# Side-chain changes in a nanobody against glutathione peroxidase

Target, glutathione peroxidase: MASIDSFSAPALAGEMVDFSRFRNQVVLIVNVASQCGYTPQYEGLEALYRDYKDRGFTVLGFPCDQFGHQEPGSASEIQDFCSRTYNVTFPLFAKIEVNGPHAHAIYTWLKNEKPGVLGTQGIKWNFTKFLLGRDGQVRARYGSSTKPEELRPAIEQALDDAPADPQP

Starting nanobody, numbered sequentially along the chain: QVQLQESGGGLVQAGGSLRLSCAASGTNIDFFDMGWYRQAPGKERELVAGIEPDGGANYADSVKSRFTISRDNAKNTVYLQMNSLKPEDTAVYYCAATFEQFEDKLYWGQGTQVTVSS

This is the structural model for those sequences.
Amino acid sequence: MASIDSFSAPALAGEMVDFSRFRNQVVLIVNVASQCGYTPQYEGLEALYRDYKDRGFTVLGFPCDQFGHQEPGSASEIQDFCSRTYNVTFPLFAKIEVNGPHAHAIYTWLKNEKPGVLGTQGIKWNFTKFLLGRDGQVRARYGSSTKPEELRPAIEQALDDAPADPQP
Amino acid sequence: QVQLQESGGGLVQAGGSLRLSCAASGTNIDFFDMGWYRQAPGKERELVAGIEPDGGANYADSVKSRFTISRDNAKNTVYLQMNSLKPEDTAVYYCAATFEQFEDKLYWGQGTQVTVSS
Repeated sequence: MASIDSFSAPALAGEMVDFSRFRNQVVLIVNVASQCGYTPQYEGLEALYRDYKDRGFTVLGFPCDQFGHQEPGSASEIQDFCSRTYNVTFPLFAKIEVNGPHAHAIYTWLKNEKPGVLGTQGIKWNFTKFLLGRDGQVRARYGSSTKPEELRPAIEQALDDAPADPQP
Repeated sequence: QVQLQESGGGLVQAGGSLRLSCAASGTNIDFFDMGWYRQAPGKERELVAGIEPDGGANYADSVKSRFTISRDNAKNTVYLQMNSLKPEDTAVYYCAATFEQFEDKLYWGQGTQVTVSS
């Protein structure tokens, strides 16, 4: 059975990241864009990361240009925007596709695990969110209009659950 | 605003067919997921079928192979072709849609009654 630790992706800076490093963490996976009406959600996402990271939480941001061509920039332009405008410190990855035949494998998996409300799988817009528990499994999917601060109860509950493979 | 109007319901004998239509107004459905739910008396509303903007469809197990969802963008309309109908298919059928940025929320039509007699 697949879990978050079955995947890898290149970081925005280029090095390959093995997602086994996120084992036993609560993870929020978000497709992001710098030129979207929802781009101010970076501020809320960063707040979640800073508030919860010491309790075993992270945010994984995946730039994606598939929705309105709102992430056209290079990796360096994306990094500069995120750090200068929103002081983003959570992990960002290289730009990917989330829909279609070239979608990154992690998004194919996420969509299969948590479809939308009509049973449809496609990602609909920027800032779609998937919450994963400490067991590395997808717990929930949230649309673009769900603000990061609305996720706090779900994050708190996931953090309170026992780790998937704890060693005292 | 967005309005969804179902039609095509009625009384049909078991083994028969019906085609439901859902006409949208107030928006263009080209970029929306569309779908059908149904609710039998005394039961919870259940998903029947969904269809993505590109035509990718999904179905509840109970209707798979018997029902077909489709969309006609030129007419701003979604269809549910229901074949080999059974008395268990008797319900009010509701068209539903999600908006792009509100994929967590369904907008509903008024419903159309389908009654399958034995």

All structures and effects on binding are computed rather than measured.

## Contacts around the target's Val117–Lys124 loop

Step 1 tests mutant Asp33His + Leu106Val; predicted binding is diminished relative to the template, the best design so far and here the starting nanobody. Binder Asp33 hydrogen-bonds to target Thr120 and forms a salt bridge with Lys124, while binder Leu106 rests against target Val117 and Leu118. The variant cannot be placed reliably, so the cost of losing a charge and shortening a hydrophobic side chain is only inferred.

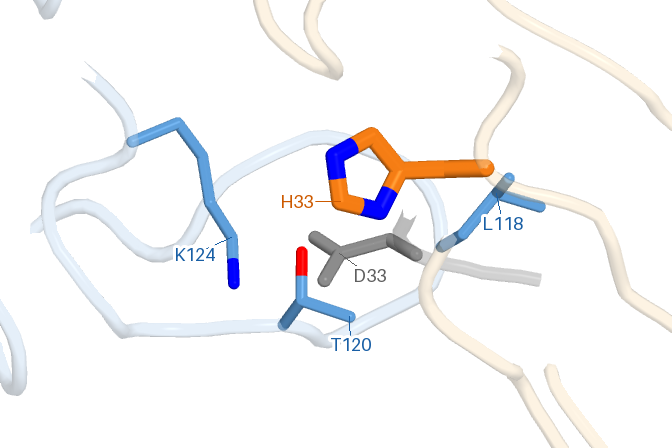
Asp33His beside target Leu118, Thr120 and Lys124, with the old side chain gray, the new one orange and target residues blue. Only one of the repeated predictions is pictured each time, with dashes for its possible hydrogen bonds; the text goes by what most predictions agree on, which may be fewer bonds.

With Asn58Gly + Leu106Gln in place, the binder is predicted to fall far short of the template. Glycine cannot reproduce the hydrogen bonds from Asn58 to the backbone of target Leu118 and Gly119, and glutamine brings a polar group to a hydrophobic contact. Either could matter, but no dependable pose emerges.

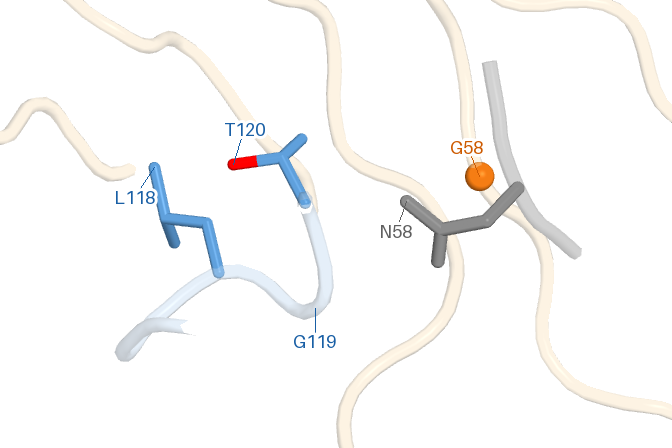
Asn58Gly beside target Leu118, Gly119 and Thr120.

Following Glu52Tyr + Glu103Asp, the target is expected to be bound less well. In the template, Glu52 hydrogen-bonds to the backbone of target Gln121 and Gly122, and Glu103 pairs with target Arg141. The new contacts are uncertain, leaving the roles of the bulky ring and the shorter acid unresolved.

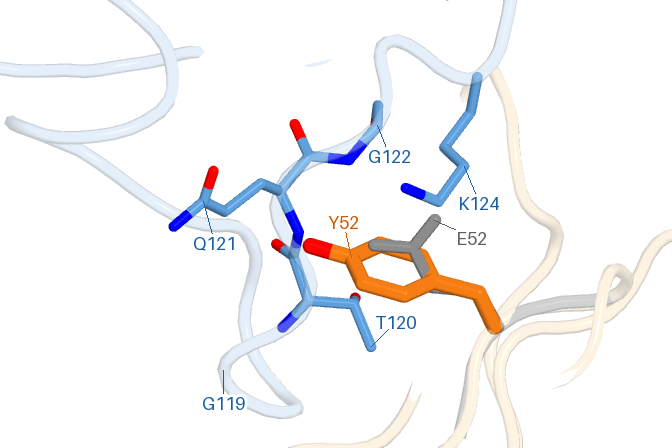
Glu52Tyr laid onto the template's pose, beside target Thr120, Gln121, Gly122 and Lys124.

## CDR3 and its neighbors near target Lys124, Trp125 and Ser145

Step 4 flags Gln101Glu + Phe102Asp for a possible gain in predicted affinity. Phe102 only leans on target Ser145, whereas Asp102 also hydrogen-bonds to it, plausibly a better match for a hydroxyl-bearing loop. Glu101 trades the backbone bonds of Gln101 to target Ser145 for one to target Tyr38 and contact with Trp125. Although binder Glu52 loses its bond to target Gly122, this variant becomes the template.

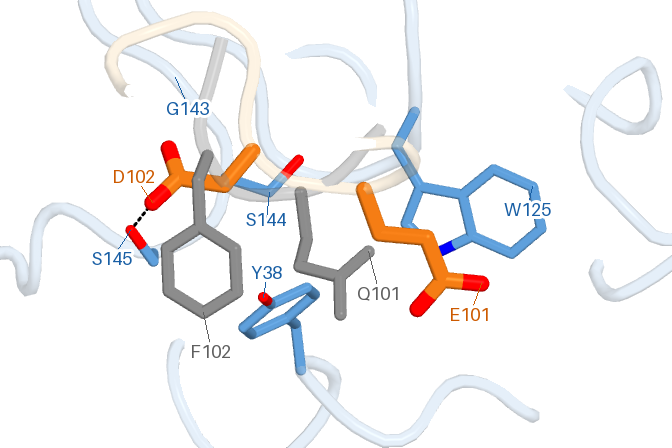
Gln101Glu + Phe102Asp beside target Tyr38, Trp125 and Ser145.

Once Asp33Ile + Glu100Tyr is introduced, the modelled binder holds the target more loosely. Tyr100 lies against target Lys124, which Glu100 only grazes. Ile33 reaches target Leu118 but gives up the Thr120 hydrogen bond and Lys124 salt bridge, while binder Glu52 and Asn58 also lose bonds to the target backbone. These polar losses may outweigh the added packing, and the template stands.

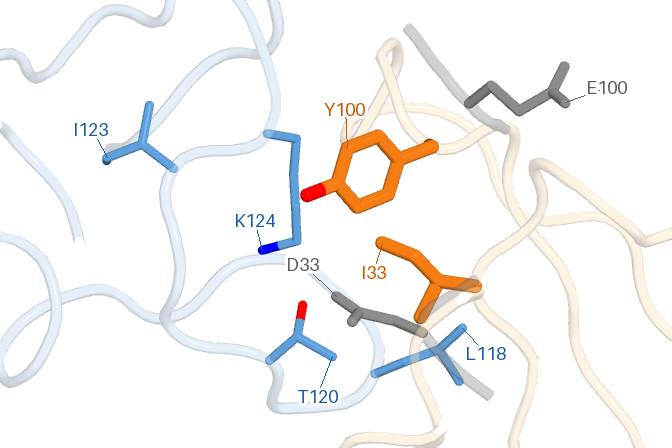
Asp33Ile + Glu100Tyr beside target Leu118, Thr120 and Lys124.

Variant Thr98Ala + Glu100Tyr has increased computed affinity relative to the template. Ala98 largely withdraws from target Leu118, while Tyr100 packs against target Lys124 and Trp125, whose aliphatic stem and indole ring suit an aromatic partner. Binder Glu52 gains a salt bridge to target Lys124 and recovers its Gly122 bond, and binder Glu101 gains a hydrogen bond to target Tyr38. Both changes are carried forward, with neither isolated as the cause.

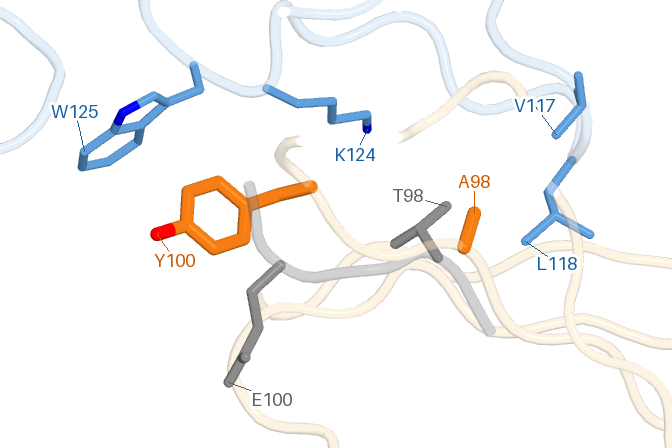
Thr98Ala + Glu100Tyr beside target Val117, Leu118, Lys124 and Trp125.

Step 7 tests mutant Ile51Val + Glu103Thr; predicted binding is diminished. Binder position 51 only brushes target Thr120 with either side chain. Thr103 gains a backbone hydrogen bond with target Val117 but lacks the salt bridge from Glu103 to target Arg141, suggesting that negative charge is useful here.

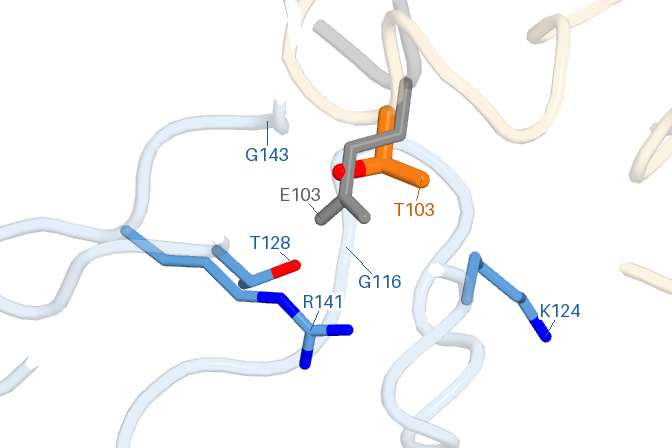
Glu103Thr beside target Lys124, Arg141 and Gly143.

With Gly50Ala + Tyr100Trp in place, the binder is predicted to underperform the template by a wide margin. Gly50 sits at the edge of target Leu118 and Thr120, and Tyr100 lies against target Lys124 and Trp125. Both changes add bulk, so crowding is possible, but there is no reliable pose to confirm it.

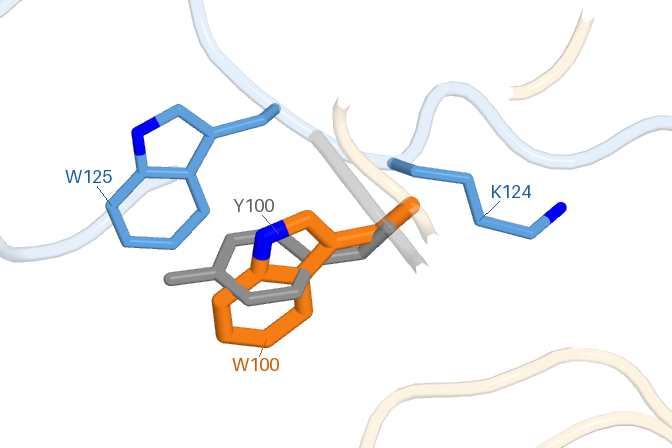
Tyr100Trp beside target Lys124 and Trp125.

## The target's Arg141–Thr146 segment and the adjacent loop

Following Tyr100Ser + Asp104Ser, the target is expected to be bound far more weakly. Ser100 scarcely reaches target Lys124 and Trp125, which the ring covers. Asp104 contacts target Tyr142 and hydrogen-bonds to Thr146 and the Gly143 backbone, whereas Ser104 merely skims target Ser145. Serine appears too short to keep either set of contacts.

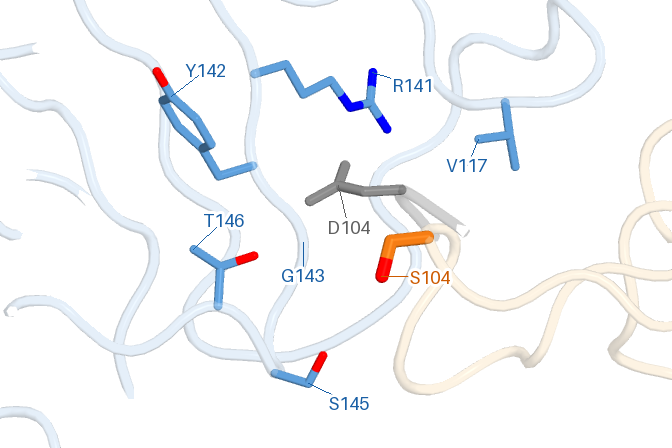
Asp104Ser beside target Tyr142, Gly143, Ser145 and Thr146.

Step 10 flags Glu101Asn + Asp104Tyr for a large predicted loss of affinity. Asn101 still touches target Tyr38 but loses the hydrogen bonds to Tyr38, Ser144 and Ser145. Tyr104 makes fresh contacts, including a bond to the backbone of target Arg141, yet drops those to Gly143 and Thr146. Binder Asp102 also loses its bond to target Ser145, so the new packing seems a poor substitute for this polar network.

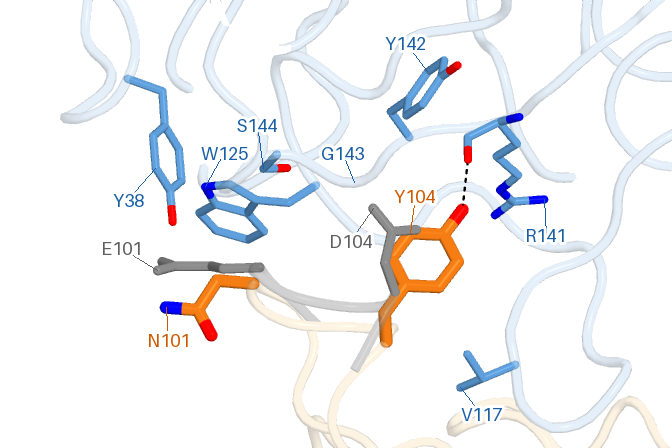
Glu101Asn + Asp104Tyr beside target Tyr38, Trp125, Arg141, Tyr142 and Gly143.

Once Asp33Ile + Glu103Asp is introduced, the modelled binder holds the target more tightly. Ile33 gives up its polar bonds and packs against target Leu118 and Thr120. Asp103 keeps the salt bridge to target Arg141 and adds another to Lys124, contact with Gly116 and a backbone bond with Val117. Binder Asp102 gains bonds to the backbone of target Ser144 and Ser145.

Each change appears earlier in an unfavorable pair, so context evidently matters. Asp103 may make Ile33 affordable by pairing with target Lys124 just as binder positions 33 and 52 stop doing so. Both changes enter the template.

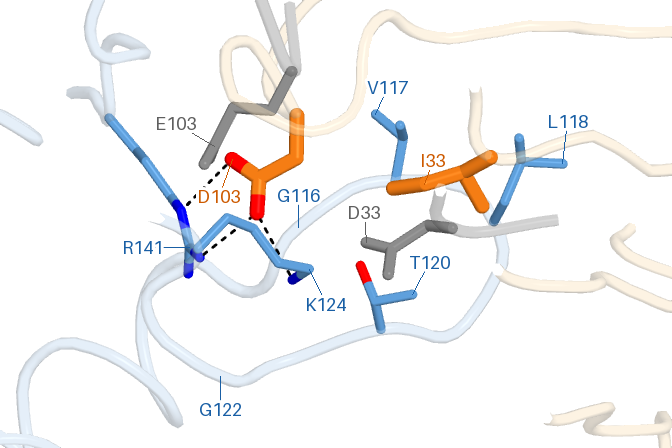
Asp33Ile + Glu103Asp beside target Val117, Leu118, Thr120, Lys124 and Arg141.

Variant Tyr100Arg + Asp104Glu has sharply decreased computed affinity relative to the template. Arg100 contacts target Trp125 in place of Lys124, perhaps because like charges repel. Glu104 bonds to target Thr146 but loses the Gly143 backbone bond, and binder Asp102 loses its bonds to the target backbone. Preserving charge at position 104 may not preserve the fit.

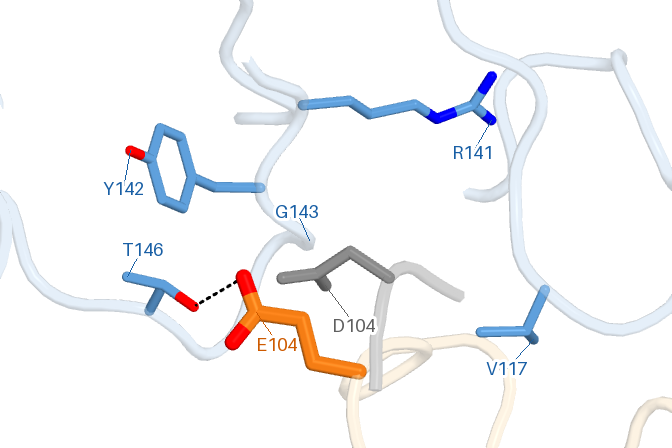
Asp104Glu beside target Arg141, Tyr142, Gly143 and Thr146.

## The center of CDR3 and its supporting positions

Step 13 tests mutant Tyr100Glu + Asp103Phe; predicted binding is greatly diminished. The changes remove both the ring that rests on target Lys124 and the carboxylate that bridges Lys124 and Arg141. That would plausibly leave this basic patch poorly matched, although the variant's placement is too uncertain to tell.

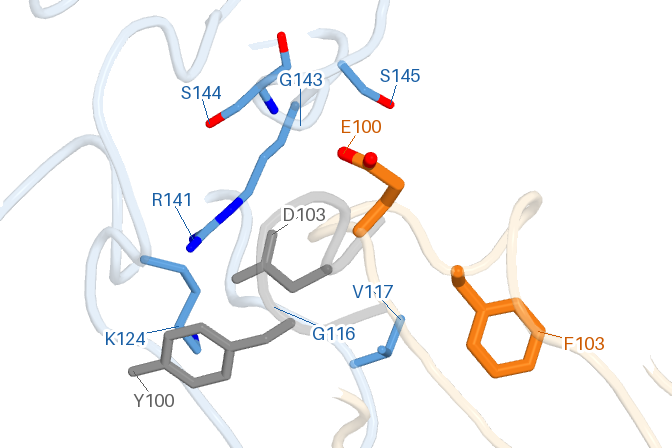
Tyr100Glu + Asp103Phe laid onto the template's pose, beside target Val117, Lys124 and Arg141.

With Ile33Leu + Asp102Ala in place, the binder is predicted to trail far behind the template. Leu33 makes only glancing contact with target Leu118 and Thr120, where the differently branched isoleucine packs. Ala102 has no carboxylate to hydrogen-bond with target Ser144 and Ser145. Either loss could contribute.

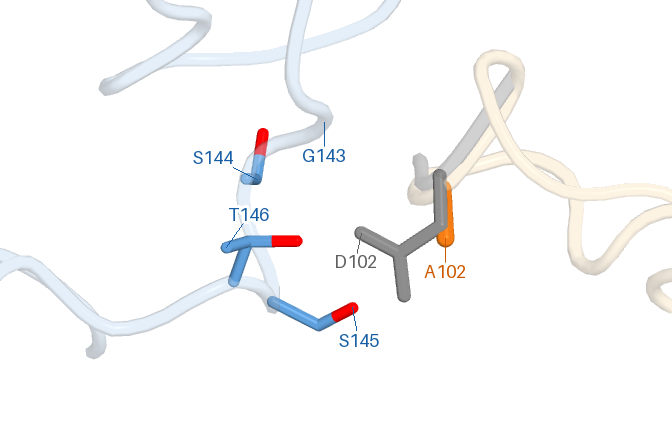
Asp102Ala beside target Gly143, Ser144, Ser145 and Thr146.

Following Glu101Gly + Asp103Glu, the target is expected to be bound much less well. Glycine removes the side chain that meets target Tyr38 and Trp125 and may loosen CDR3, while glutamate lengthens the acid between target Lys124 and Arg141. No trustworthy pose shows what replaces these contacts.

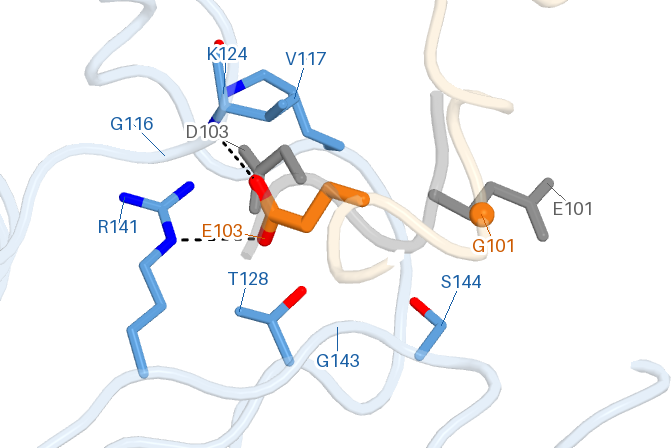
Glu101Gly + Asp103Glu beside target Val117, Lys124, Arg141 and Ser144.

Step 16 flags Glu52Asp + Asp103Glu for a large drop in predicted affinity. Asp52 adds a hydrogen bond to target Thr120 and a salt bridge to Lys124. Glu103 keeps target Arg141 but loses the Lys124 bridge and Val117 backbone bond, and binder Tyr37 and Asn58 lose their bonds to target Leu118. Together with steps 11 and 15, this suggests that the shorter acid at position 103 fits this template better.

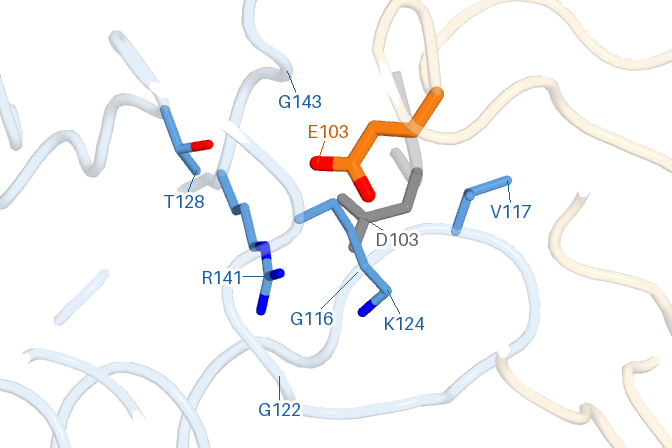
Asp103Glu beside target Gly116, Val117, Lys124 and Arg141.

Once Ala96Pro + Asp102Glu is introduced, the modelled binder holds the target far more loosely. Position 96 hardly meets target Leu118 before or after. Glu102 retains a hydrogen bond to target Ser145 but loses those to the Ser144 and Ser145 backbone, and binder Asp103 loses contact with target Gly116. The longer acid or the rigid proline may shift CDR3.

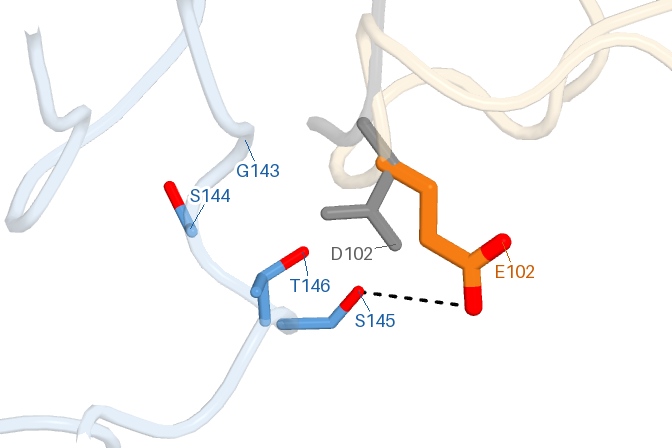
Asp102Glu beside target Gly143, Ser144, Ser145 and Thr146.

## The periphery of CDR1 and CDR2

Variant Phe32Tyr + Gly56Lys has increased computed affinity relative to the template. Neither position makes lasting contact with the target before or after, so the contacts do not explain the gain. Both changes are kept.

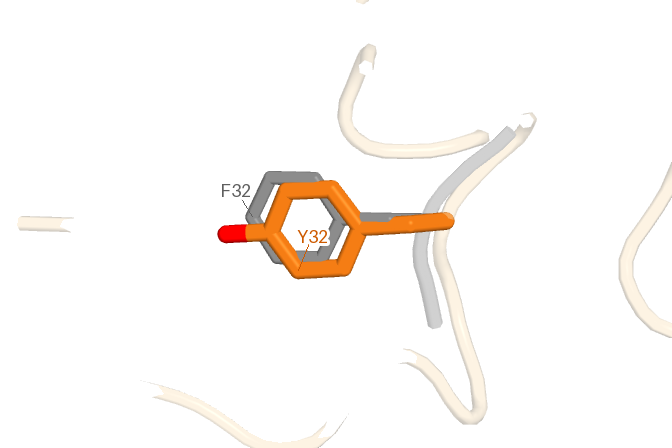
Phe32Tyr, with no target residue close enough to be drawn.

## The interface as a whole

The best design overall carries Phe32Tyr + Asp33Ile + Gly56Lys + Thr98Ala + Glu100Tyr + Gln101Glu + Phe102Asp + Glu103Asp. It is predicted to bind far better than the starting nanobody, with a confidently modelled interface.

Final nanobody: QVQLQESGGGLVQAGGSLRLSCAASGTNIDFYIMGWYRQAPGKERELVAGIEPDGKANYADSVKSRFTISRDNAKNTVYLQMNSLKPEDTAVYYCAAAFYEDDDKLYWGQGTQVTVSS

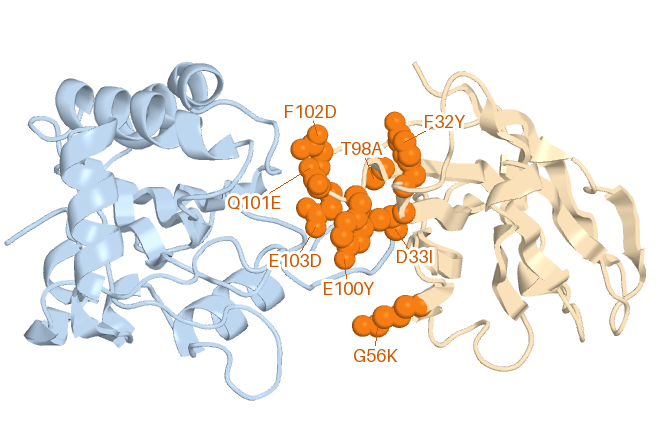
The final complex, with the target pale blue, the binder pale orange and side chains that differ from the start as orange spheres.

The predictions favor an acidic CDR3 with closely matched side-chain lengths. Binder Asp103 bridges target Lys124 and Arg141, while binder Asp102 and Asp104 hydrogen-bond to the target backbone from Gly143 to Ser145. Binder Glu101 meets target Tyr38 and Trp125, and the adjacent Tyr100 lays its ring on target Lys124.

They also favor hydrophobic cover for target Leu118, supplied by binder Ile33, Tyr37, Leu47 and Leu106, with binder Tyr37 and Asn58 hydrogen-bonding to its backbone. Ile33 is favored only in the company of Asp103.

The disfavored variants lengthen the aspartates at binder positions 102–104, remove acids from 101–104, replace Tyr100 or weaken the contacts around target Leu118. Because every step pairs two changes, these preferences are inferred from combinations and may depend on the surrounding sequence.